# Fitting a minibinder to the helices of RmuC

The target, from the Rhizorhapis DNA anti-recombination protein RmuC: MKRLIAKRERVVRARRVQHLLASVETARAQNEASALEDNARRVSSVRAELYITDQFTSGAQLASLRELAGRLEQAGRHLDGAIYDAHKRVEQRETELRLANRDKEIAERLKEKAARALAEQMEARLQSLPRHKRSALLGDV

The starting binder, 69 residues long: MAEIIKLILEALQKLYRQVLGGHSDDDDEDDDDDDDEPGNKRLIKIVKKAFFLIEMLAVTDERKKRRKR

Here is the predicted structure of the unmutated complex.
């Protein structure tokens, strides 16, 4: 029984490590998606400023503004695709995290079951002992 | 995304030269007020925002490359 508890403790530790690593990878994926979304907002902000400013410019400056606006539109489209892909990675990591958490909880419950079985076994042993031996094992004061 | 960043930087450098090139003939600039041309001041703000944007795009792109080992 004590060997089983030790084996269950090792499995619990392994599952806790796996769960922690999955949690780290999920946070990384979320941060990557957030950074791309921040950049998409920055692109949109600059594009909005260019749109307003277009009415106050002419000649070479207007041509340069329109060229920059086109390049920013291209970046926005690329970021939209990258954001979609990043959200798919977040979904994958979140699924892996749920599975790792489930495996951790199963391992913890199996350890608890083994610990209860040992406790019941030890109580049964104590009840079969003579009175003075029972007191010595319990450390009655 | 590296190619797009290069193209944005090139367009931004063209715009920056055009904005700053308009200031070359001022002999006395001890007035504290900004340019009184609203379009020029807005253009300078846009240029600064766009340079910061390029930096952020490059940082994000570098992080992706390092993760793909």
């Amino acid at each position: 029984m004590k060997r089983l508890i030790a084996k269950r403790e090792r499995v619990v530790r392994a599952r806790r490590v796996q769960h922690l690593l999955a949690s780290v990878e999920t946070a990384r994926a979320q941060n990557e998606a957030s950074a791309l979304e921040d950049n998409a907002r920055r692109v949109s902000s600059v594009r909005a400023e260019l749109y307003i400013t277009d009415q106050f410019t002419s000649g070479a400056q207007l041509a340069s503004l329109r060229e920059l606006a086109g390049r920013l539109e291209q970046a926005g489209r690329h970021l939209d695709g990258a954001i979609y892909d990043a959200h798919k990675r977040v979904e994958q990591r979140e699924t892996e995290l749920r599975l790792a958490n489930r495996d951790k909880e199963i391992a913890e419950r199996l350890k608890e079951k083994a610990a209860r079985a040992l406790a019941e076994q030890m109580e049964a042993r104590l009840q079969s002992l003579p009175r003075h031996k029972r007191s010595a094992l319990l450390g009655d004061v | 995304m590296a190619e797009i960043i290069k193209l944005i930087l090139e367009a931004l450098q063209k715009l920056y030269r055009q904005v700053l090139g308009g200031h070359s003939d001022d002999d006395d600039e001890d007035d504290d007020d900004d340019d009184d041309e609203p379009g020029n001041k807005r253009l300078i703000k846009i240029v600064k925002k766009a340079f910061f944007l390029i930096e952020m795009l490059a940082v994000t792109d570098e992080r992706k490359k390092r993760r793909k080992r």

The site is a helical surface where leucines and valines lie among charged and polar side chains. Binder helix 1 runs along the target from Ala60 to His78, while binder helix 3 mainly follows the stretch from target Glu32 to Thr53. Nothing here is measured in a lab: every structure and every outcome is a computed prediction.

Each round alters the running best, which begins as the starting binder. Residues belong to the binder unless marked as the target's.

## Along the two binder helices

Q: Round 1 changes Leu7 to Asp, Glu10 to Thr and Gln18 to His. Leu7 rests on target Arg71, which Glu10 grazes, and Gln18 meets target Ala60, Gln61 and Ser64. Is the binder predicted to become less sticky?

A: No, about equally sticky. Asp7 forms a salt bridge with target Arg71, Thr10 has no steady partner, and His18 preserves the hydrogen bond to target Ser64. These positions seem tolerant, but the running best stays unchanged.

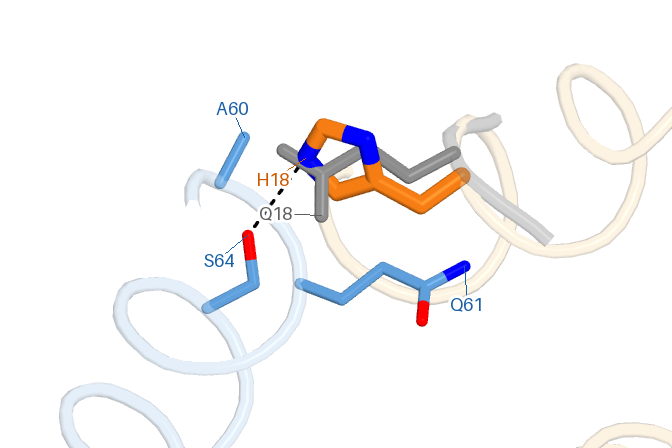
Gln18 to His beside target Ala60, Gln61 and Ser64, with the old side chain gray, the new one orange and target residues blue. Each close-up shows one of several predicted models, with close polar atoms joined by dashes; the text counts only contacts that most of the models share.

Q: Round 2 tries Ile4 to Val, Gln18 to Lys and Arg67 to Asn. Ile4 touches target Gln74, Ala75 and His78, Gln18 hydrogen-bonds to target Ser64, and Arg67 pairs with target Glu25 and Glu32. Is predicted binding better or worse?

A: Neither, it is about the same. Val4 keeps its neighbors, Lys18 bonds to target Gln61 instead, and Asn67 loses the salt bridges, which therefore appear dispensable.

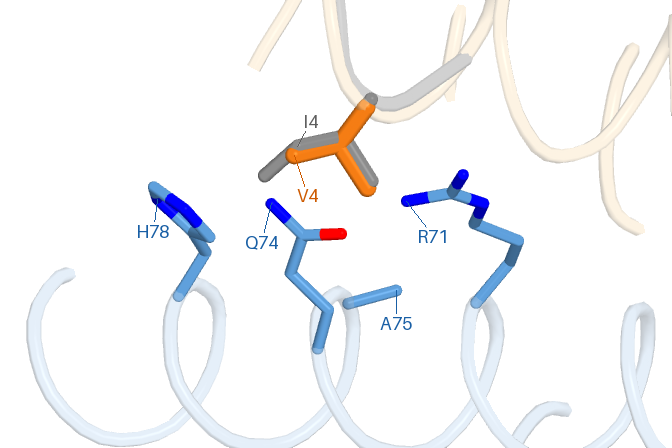
Ile4 to Val beside target Gln74, Ala75 and His78.

Q: Round 3 brings Ile46 to Val, Leu57 to Val and Arg67 to Met. Ile46 contacts target Glu49, Leu50 and Thr53, Leu57 reaches target Asn39 and Leu79, and Arg67 has its salt bridges. Does modelled binding improve?

A: No, it regresses. Val46 loses target Thr53, Val57 loses target Leu79, and Met67 merely leans on target Glu32. The valines may be too short.

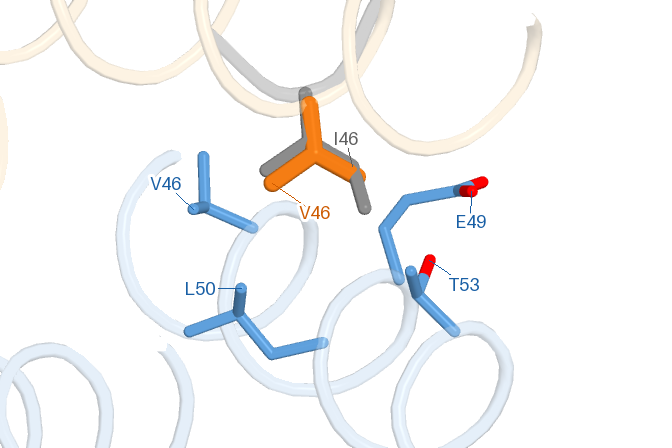
Ile46 to Val beside target Glu49, Leu50 and Thr53.

Q: Round 4 makes Leu15 to Gln, Leu57 to Met and Arg67 to Glu. Leu15 lies against target Ser64 and Leu65, Leu57 against target Asn39 and Leu79, and Arg67 against target Glu32. Would you expect a better binder?

A: No, the prediction is far worse, with no reliable placement on the target. Polar Gln15 may spoil hydrophobic packing, and Glu67 may repel the target's glutamates.

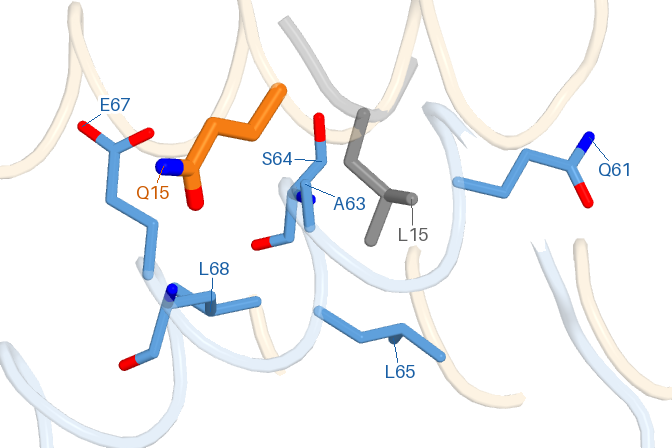
Leu15 to Gln, laid onto the earlier design's pose, near target Ser64, Leu65 and Leu68.

Q: Round 5 combines Ile4 to Tyr, Lys14 to His and Leu53 to Trp. Ile4 sits by target Ala75, Lys14 pairs with target Glu67, and Leu53 touches target Arg42 and Val43. Is computed binding better, worse or the same?

A: Far worse, and the pose is uncertain. The large rings may crowd the interface, while histidine, mostly uncharged, probably gives up the salt bridge.

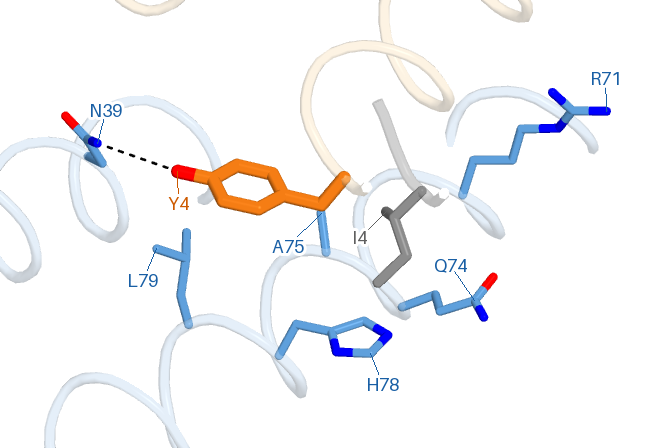
Ile4 to Tyr near target Gln74, Ala75 and His78.

## Around target Leu65 and Leu68

Q: Round 6 changes Leu15 to Phe, Asp35 to Ala and Arg67 to Asn. Leu15 touches target Ser64 and Leu65, loop residue Asp35 has no steady partner, and Arg67 pairs with target Glu25 and Glu32. Does predicted stickiness fall?

A: No, it rises, and this variant becomes the running best. Phe15 also reaches target Leu68, and Lys49 gains target Val46, although Gln18's hydrogen bond and some packing against target Thr53 disappear. Ala35 and Asn67 make no steady contact, so the ring's broader hydrophobic face is the likeliest cause, though it is not tested alone.

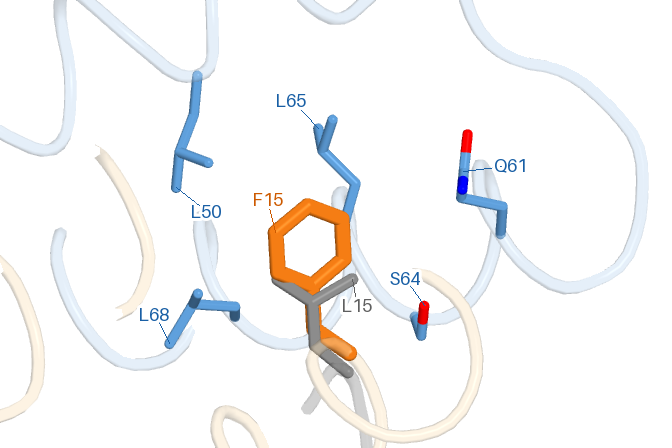
Leu15 to Phe among target Ser64, Leu65 and Leu68.

Q: Round 7 tries Leu7 to Asp, Leu12 to Lys and Leu53 to Val. Leu7 contacts target Arg71, Leu12 target Leu68, and Leu53 target Arg42 and Val43. Does modelled binding get better or worse?

A: It drops sharply, leaving no dependable pose. Since Asp7 is tolerated in round 1, suspicion falls on the new charge beside target Leu68 or the shortened side chain at 53.

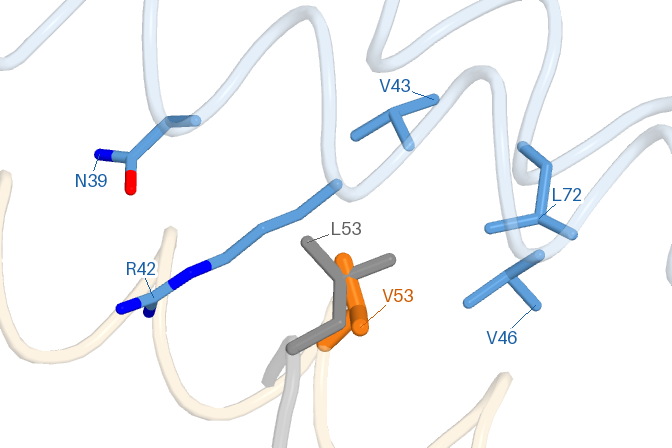
Leu53 to Val near target Arg42, Val43 and Val46.

Q: Round 8 brings Leu7 to Tyr, Phe15 to Ile and Lys49 to Tyr. Leu7 meets target Arg71, Phe15 covers target Ser64, Leu65 and Leu68, and Lys49 bonds to target Ser45 and Glu49. Is an improvement predicted?

A: No, a large regression. Tyr7 and Ile15 keep their neighbors, but Tyr49 only grazes target Val46. Losing lysine's hydrogen bond and salt bridge may matter, as may isoleucine's branched shape.

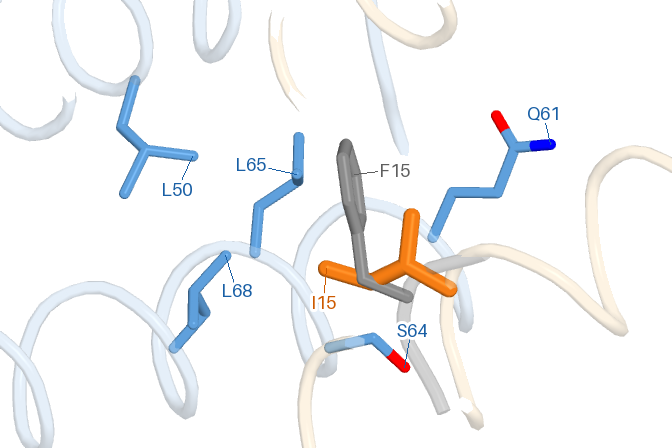
Phe15 to Ile among target Ser64, Leu65 and Leu68.

## Helix 3 and its neighbors on helix 1

Q: Round 9 makes Leu43 to Glu, Leu57 to Met and Lys64 to Ile. Leu43 touches target Thr53, Leu57 touches target Asn39 and Leu79, and Lys64 lies near target Arg89. Would ordering this be expected to give you a better binder?

A: Yes, it is predicted to be better and becomes the running best. Glu43 keeps target Thr53, Met57 keeps only target Asn39, and Ile64 settles against target Glu32 and Leu36. Nearby, Thr60 gains target Leu36 and Asn67 hydrogen-bonds to target Glu32. Trading charge repulsion for packing at 64 plausibly helps, but the substitutions share the credit.

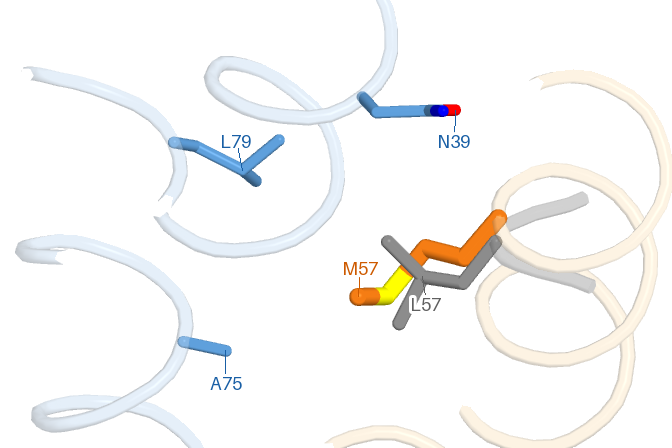
Leu57 to Met near target Asn39, Ala75 and Leu79.

Q: Round 10 combines Phe15 to Met, Lys49 to Met and Ala50 to Met. Phe15 now covers target Gln61, Ser64, Leu65 and Leu68, Lys49 bonds to target Ser45 and Glu49, and Ala50 brushes target Val46. Is the prediction better, worse or the same?

A: Much worse. Met15 retains only target Leu65, and Met49 packs without polar bonds. Met50 reaches target Val46, Leu68 and Leu72, apparently without making up for those losses.

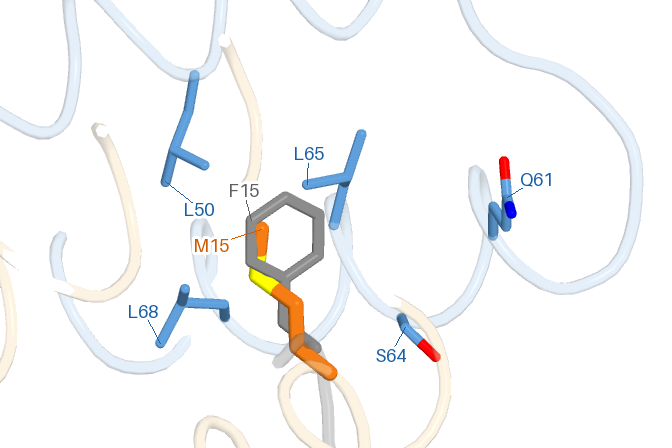
Phe15 to Met among target Gln61, Ser64, Leu65 and Leu68.

Q: Round 11 changes Ile4 to Tyr, Val19 to Asn and Thr60 to His. Ile4 touches target Ala75 and His78, Val19 skims target Gln61, and Thr60 sits against target Ala35 and Leu36 while hydrogen-bonding to target Asn39. Is the modelled binder less sticky?

A: Yes, far less, with no trustworthy pose. Both new rings replace compact side chains facing a target alanine, so crowding is plausible.

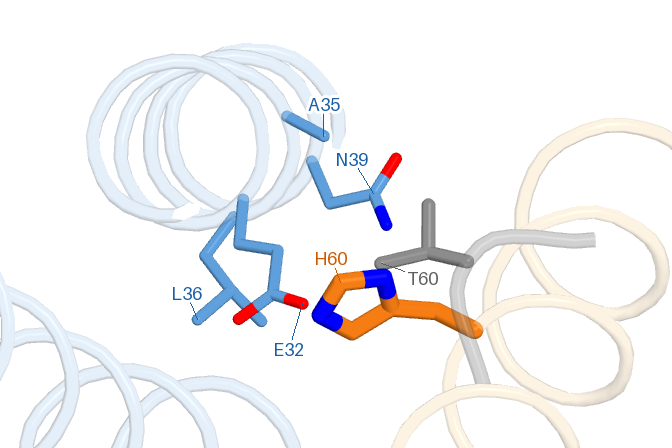
Thr60 to His near target Ala35, Leu36 and Asn39.

Q: Round 12 tries Ile4 to Arg, Val19 to Phe and Met57 to Phe. Ile4 rests on target Ala75 and His78, Val19 is just within reach of target Gln61, and Met57 meets target Asn39. Should we expect better or worse binding?

A: Predicted binding falls steeply, and the binder cannot be placed with confidence. Position 4 may again be overfilled, but either phenylalanine could also contribute.

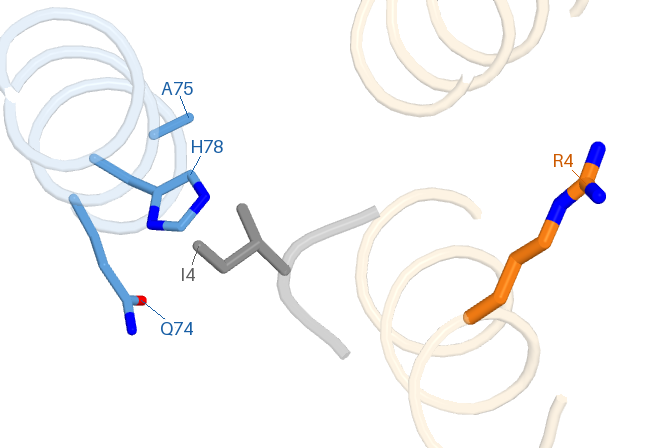
Ile4 to Arg, laid onto the earlier design's pose, beside target Gln74, Ala75 and His78.

## Near the target's charged side chains

Q: Round 13 brings Leu7 to Thr, Arg42 to Lys and Met56 to Arg. The old residues touch the target's Arg71, Thr53 and Arg42, respectively. Does computed binding improve?

A: No, it is about level. Thr7 keeps its partner, Lys42 loses contact, and Arg56 makes a backbone hydrogen bond with target Asn39. Arg56 also lies against the like-charged target Arg42, perhaps tolerated because water screens the charges.

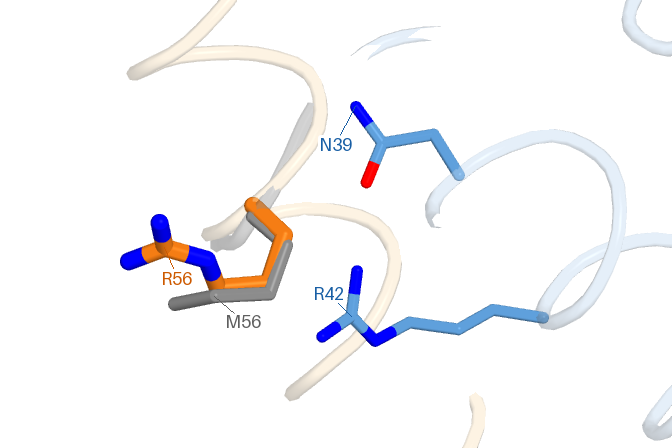
Met56 to Arg beside target Asn39 and Arg42.

Q: Round 14 makes Ala11 to Tyr, Ile64 to Phe and Asn67 to Tyr. Ala11 faces target Glu67 and Leu68, Ile64 target Glu32 and Leu36, and Asn67 target Arg28 and Glu32. Would this give a better predicted binder?

A: No, a far worse one, whose pose is unresolved. Tyrosine may not fit where alanine already touches the target, though any of the rings could be responsible.

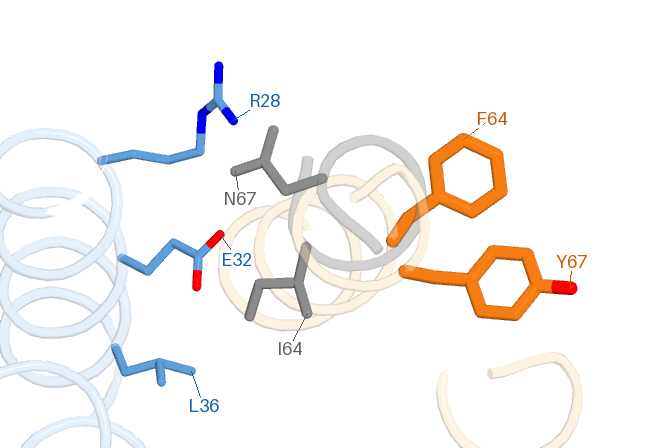
Ile64 to Phe and Asn67 to Tyr, laid onto the earlier design's pose, near target Arg28, Glu32 and Leu36.

Q: Round 15 combines Leu7 to Glu, Gln18 to Lys and Arg42 to Lys. Leu7 contacts target Arg71, Gln18 target Ala60 and Gln61, and binder Arg42 target Thr53. Is predicted binding better, worse or the same?

A: About the same. Glu7 forms a salt bridge with target Arg71, Lys18 keeps its neighbors, and Lys42 lets go. As in round 1, a new ion pair brings no evident gain, perhaps because both charges are already well hydrated.

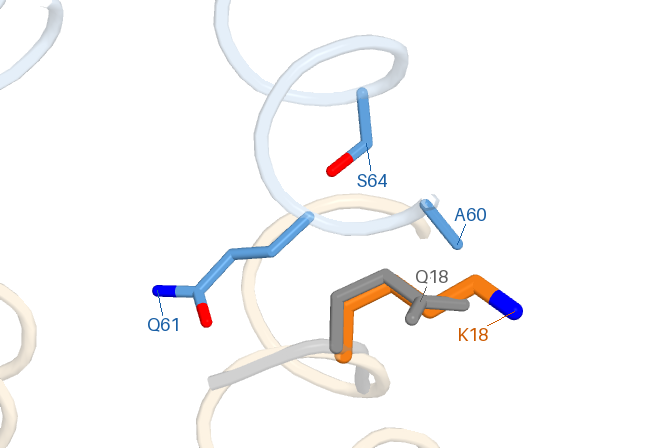
Gln18 to Lys beside target Ala60, Gln61 and Ser64.

## The middle of the interface

Q: Round 16 changes Ile8 to Leu, Ala11 to Leu and Glu43 to Ala. Ile8 touches target Arg71 and Leu72, Ala11 target Glu67 and Leu68, and Glu43 target Thr53. Is the binder expected to lose stickiness?

A: Yes, it is predicted to be less sticky. Leu8 keeps its partners, Leu11 adds target Arg71, and Ala43 loses contact. Leu12 and Phe15 both come away from target Leu68, suggesting that a larger residue at 11 acts as a wedge.

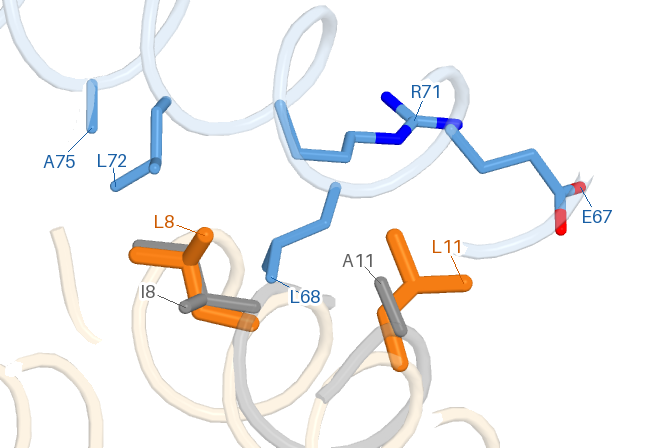
Ile8 to Leu and Ala11 to Leu beside target Glu67, Leu68, Arg71 and Leu72.

Q: Round 17 tries Phe15 to Ile, Leu53 to Ile and Asn67 to Gly. Phe15 spans target Gln61 to Leu68, Leu53 meets target Arg42 and Val43, and Asn67 hydrogen-bonds to target Glu32. Is modelled binding better or worse?

A: Far worse. Ile15 misses target Gln61, Ile53 adds target Val46, and Gly67 scarcely reaches the target. The missing ring is again a suspect, and glycine may also loosen helix 3.

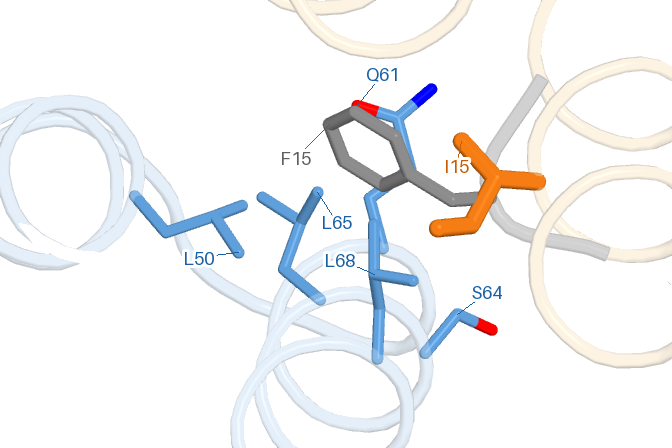
Phe15 to Ile among target Gln61, Ser64, Leu65 and Leu68.

Q: Round 18 brings Phe15 to Leu, Phe52 to Val and Leu53 to Met. Phe15 covers the patch around target Leu65, while Phe52 and Leu53 both lean on target Arg42. Is this a predicted improvement?

A: No, a regression. Leu15 loses target Gln61 and Leu68, and Val52 loses contact, although Met53 adds target Val46 and Leu72. This mirrors round 6 and supports, without proving, a preference for phenylalanine at 15.

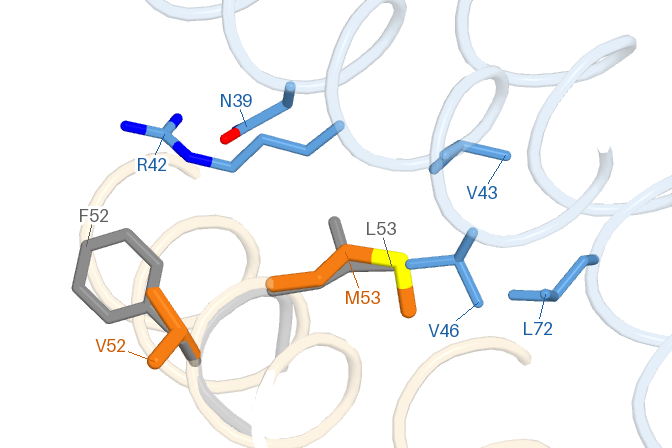
Leu53 to Met and Phe52 to Val near target Arg42, Val43, Val46 and Leu72.

Q: Round 19 makes Glu43 to Asn, Leu53 to Phe and Ile64 to Leu. Glu43 touches target Thr53, Leu53 target Arg42 and Val43, and Ile64 target Glu32 and Leu36. Would you expect a better binder from these?

A: No, the computed result is far worse. Asn43 hydrogen-bonds to target Gln61, Leu64 keeps its partners, and Phe53 trades target Val43 for target Ser45 and Val46. Phe15 loses target Leu68 and Ile46 loses target Leu50, so the new ring may be shifting both helices.

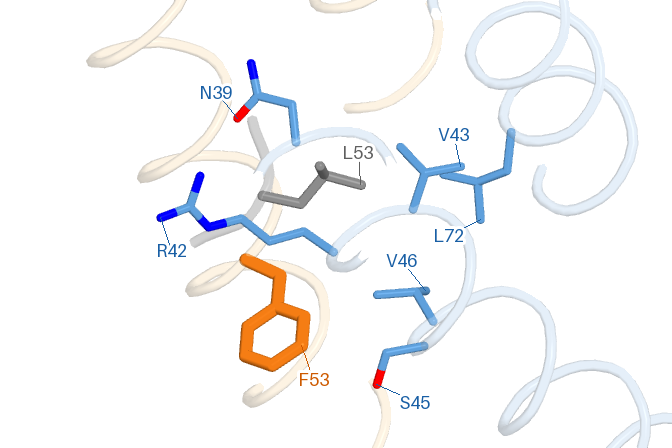
Leu53 to Phe near target Arg42, Val43, Ser45 and Val46.

## The whole interface

The overall best is the round 9 design, predicted to bind far better than the start. It carries Leu15 to Phe, Asp35 to Ala and Arg67 to Asn from round 6, plus Leu43 to Glu, Leu57 to Met and Lys64 to Ile.

Its sequence: MAEIIKLILEALQKFYRQVLGGHSDDDDEDDDDDADEPGNKREIKIVKKAFFLIEMMAVTDERIKRNKR

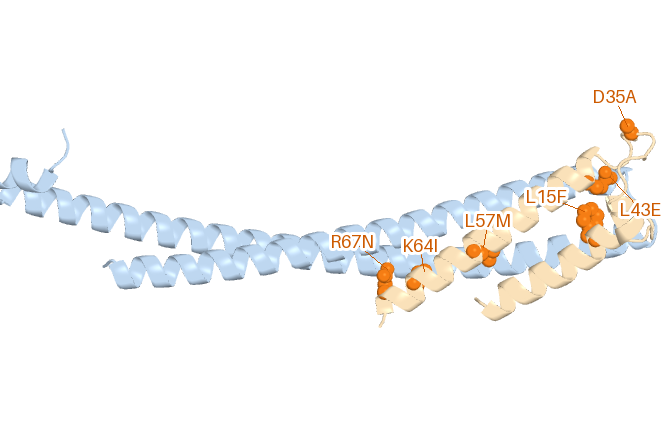
The final complex, with the target pale blue, the binder pale orange and side chains that differ from the start as orange spheres.

What does this target want? Substitutions always arrive in groups here, so each preference is an inference. On helix 1, the predictions favor phenylalanine at 15 over target Leu65 and Leu68, supported by hydrophobic Ile8 and Leu12, a small alanine at 11, and a compact isoleucine or valine at 4. Lys14 complements target Glu67.

On helix 3, they favor isoleucine at 46, lysine at 49 for target Ser45 and Glu49, and leucine at 53 against target Arg42 and Val43. Further along, they favor leucine or methionine at 57, threonine at 60 for target Asn39, and isoleucine rather than lysine at 64, beside target Leu36. Positions 7, 10, 18, 42 and 56 accept some polar or charged replacements with little predicted effect.

The predictions argue against added bulk at 4, 11 and 60, a charge at 12, reshaping Leu53, and giving up the ring at 15 or the lysine at 49. Extra contacts alone are a poor guide: the favored designs match side-chain size to the available space and keep their hold on target Leu68.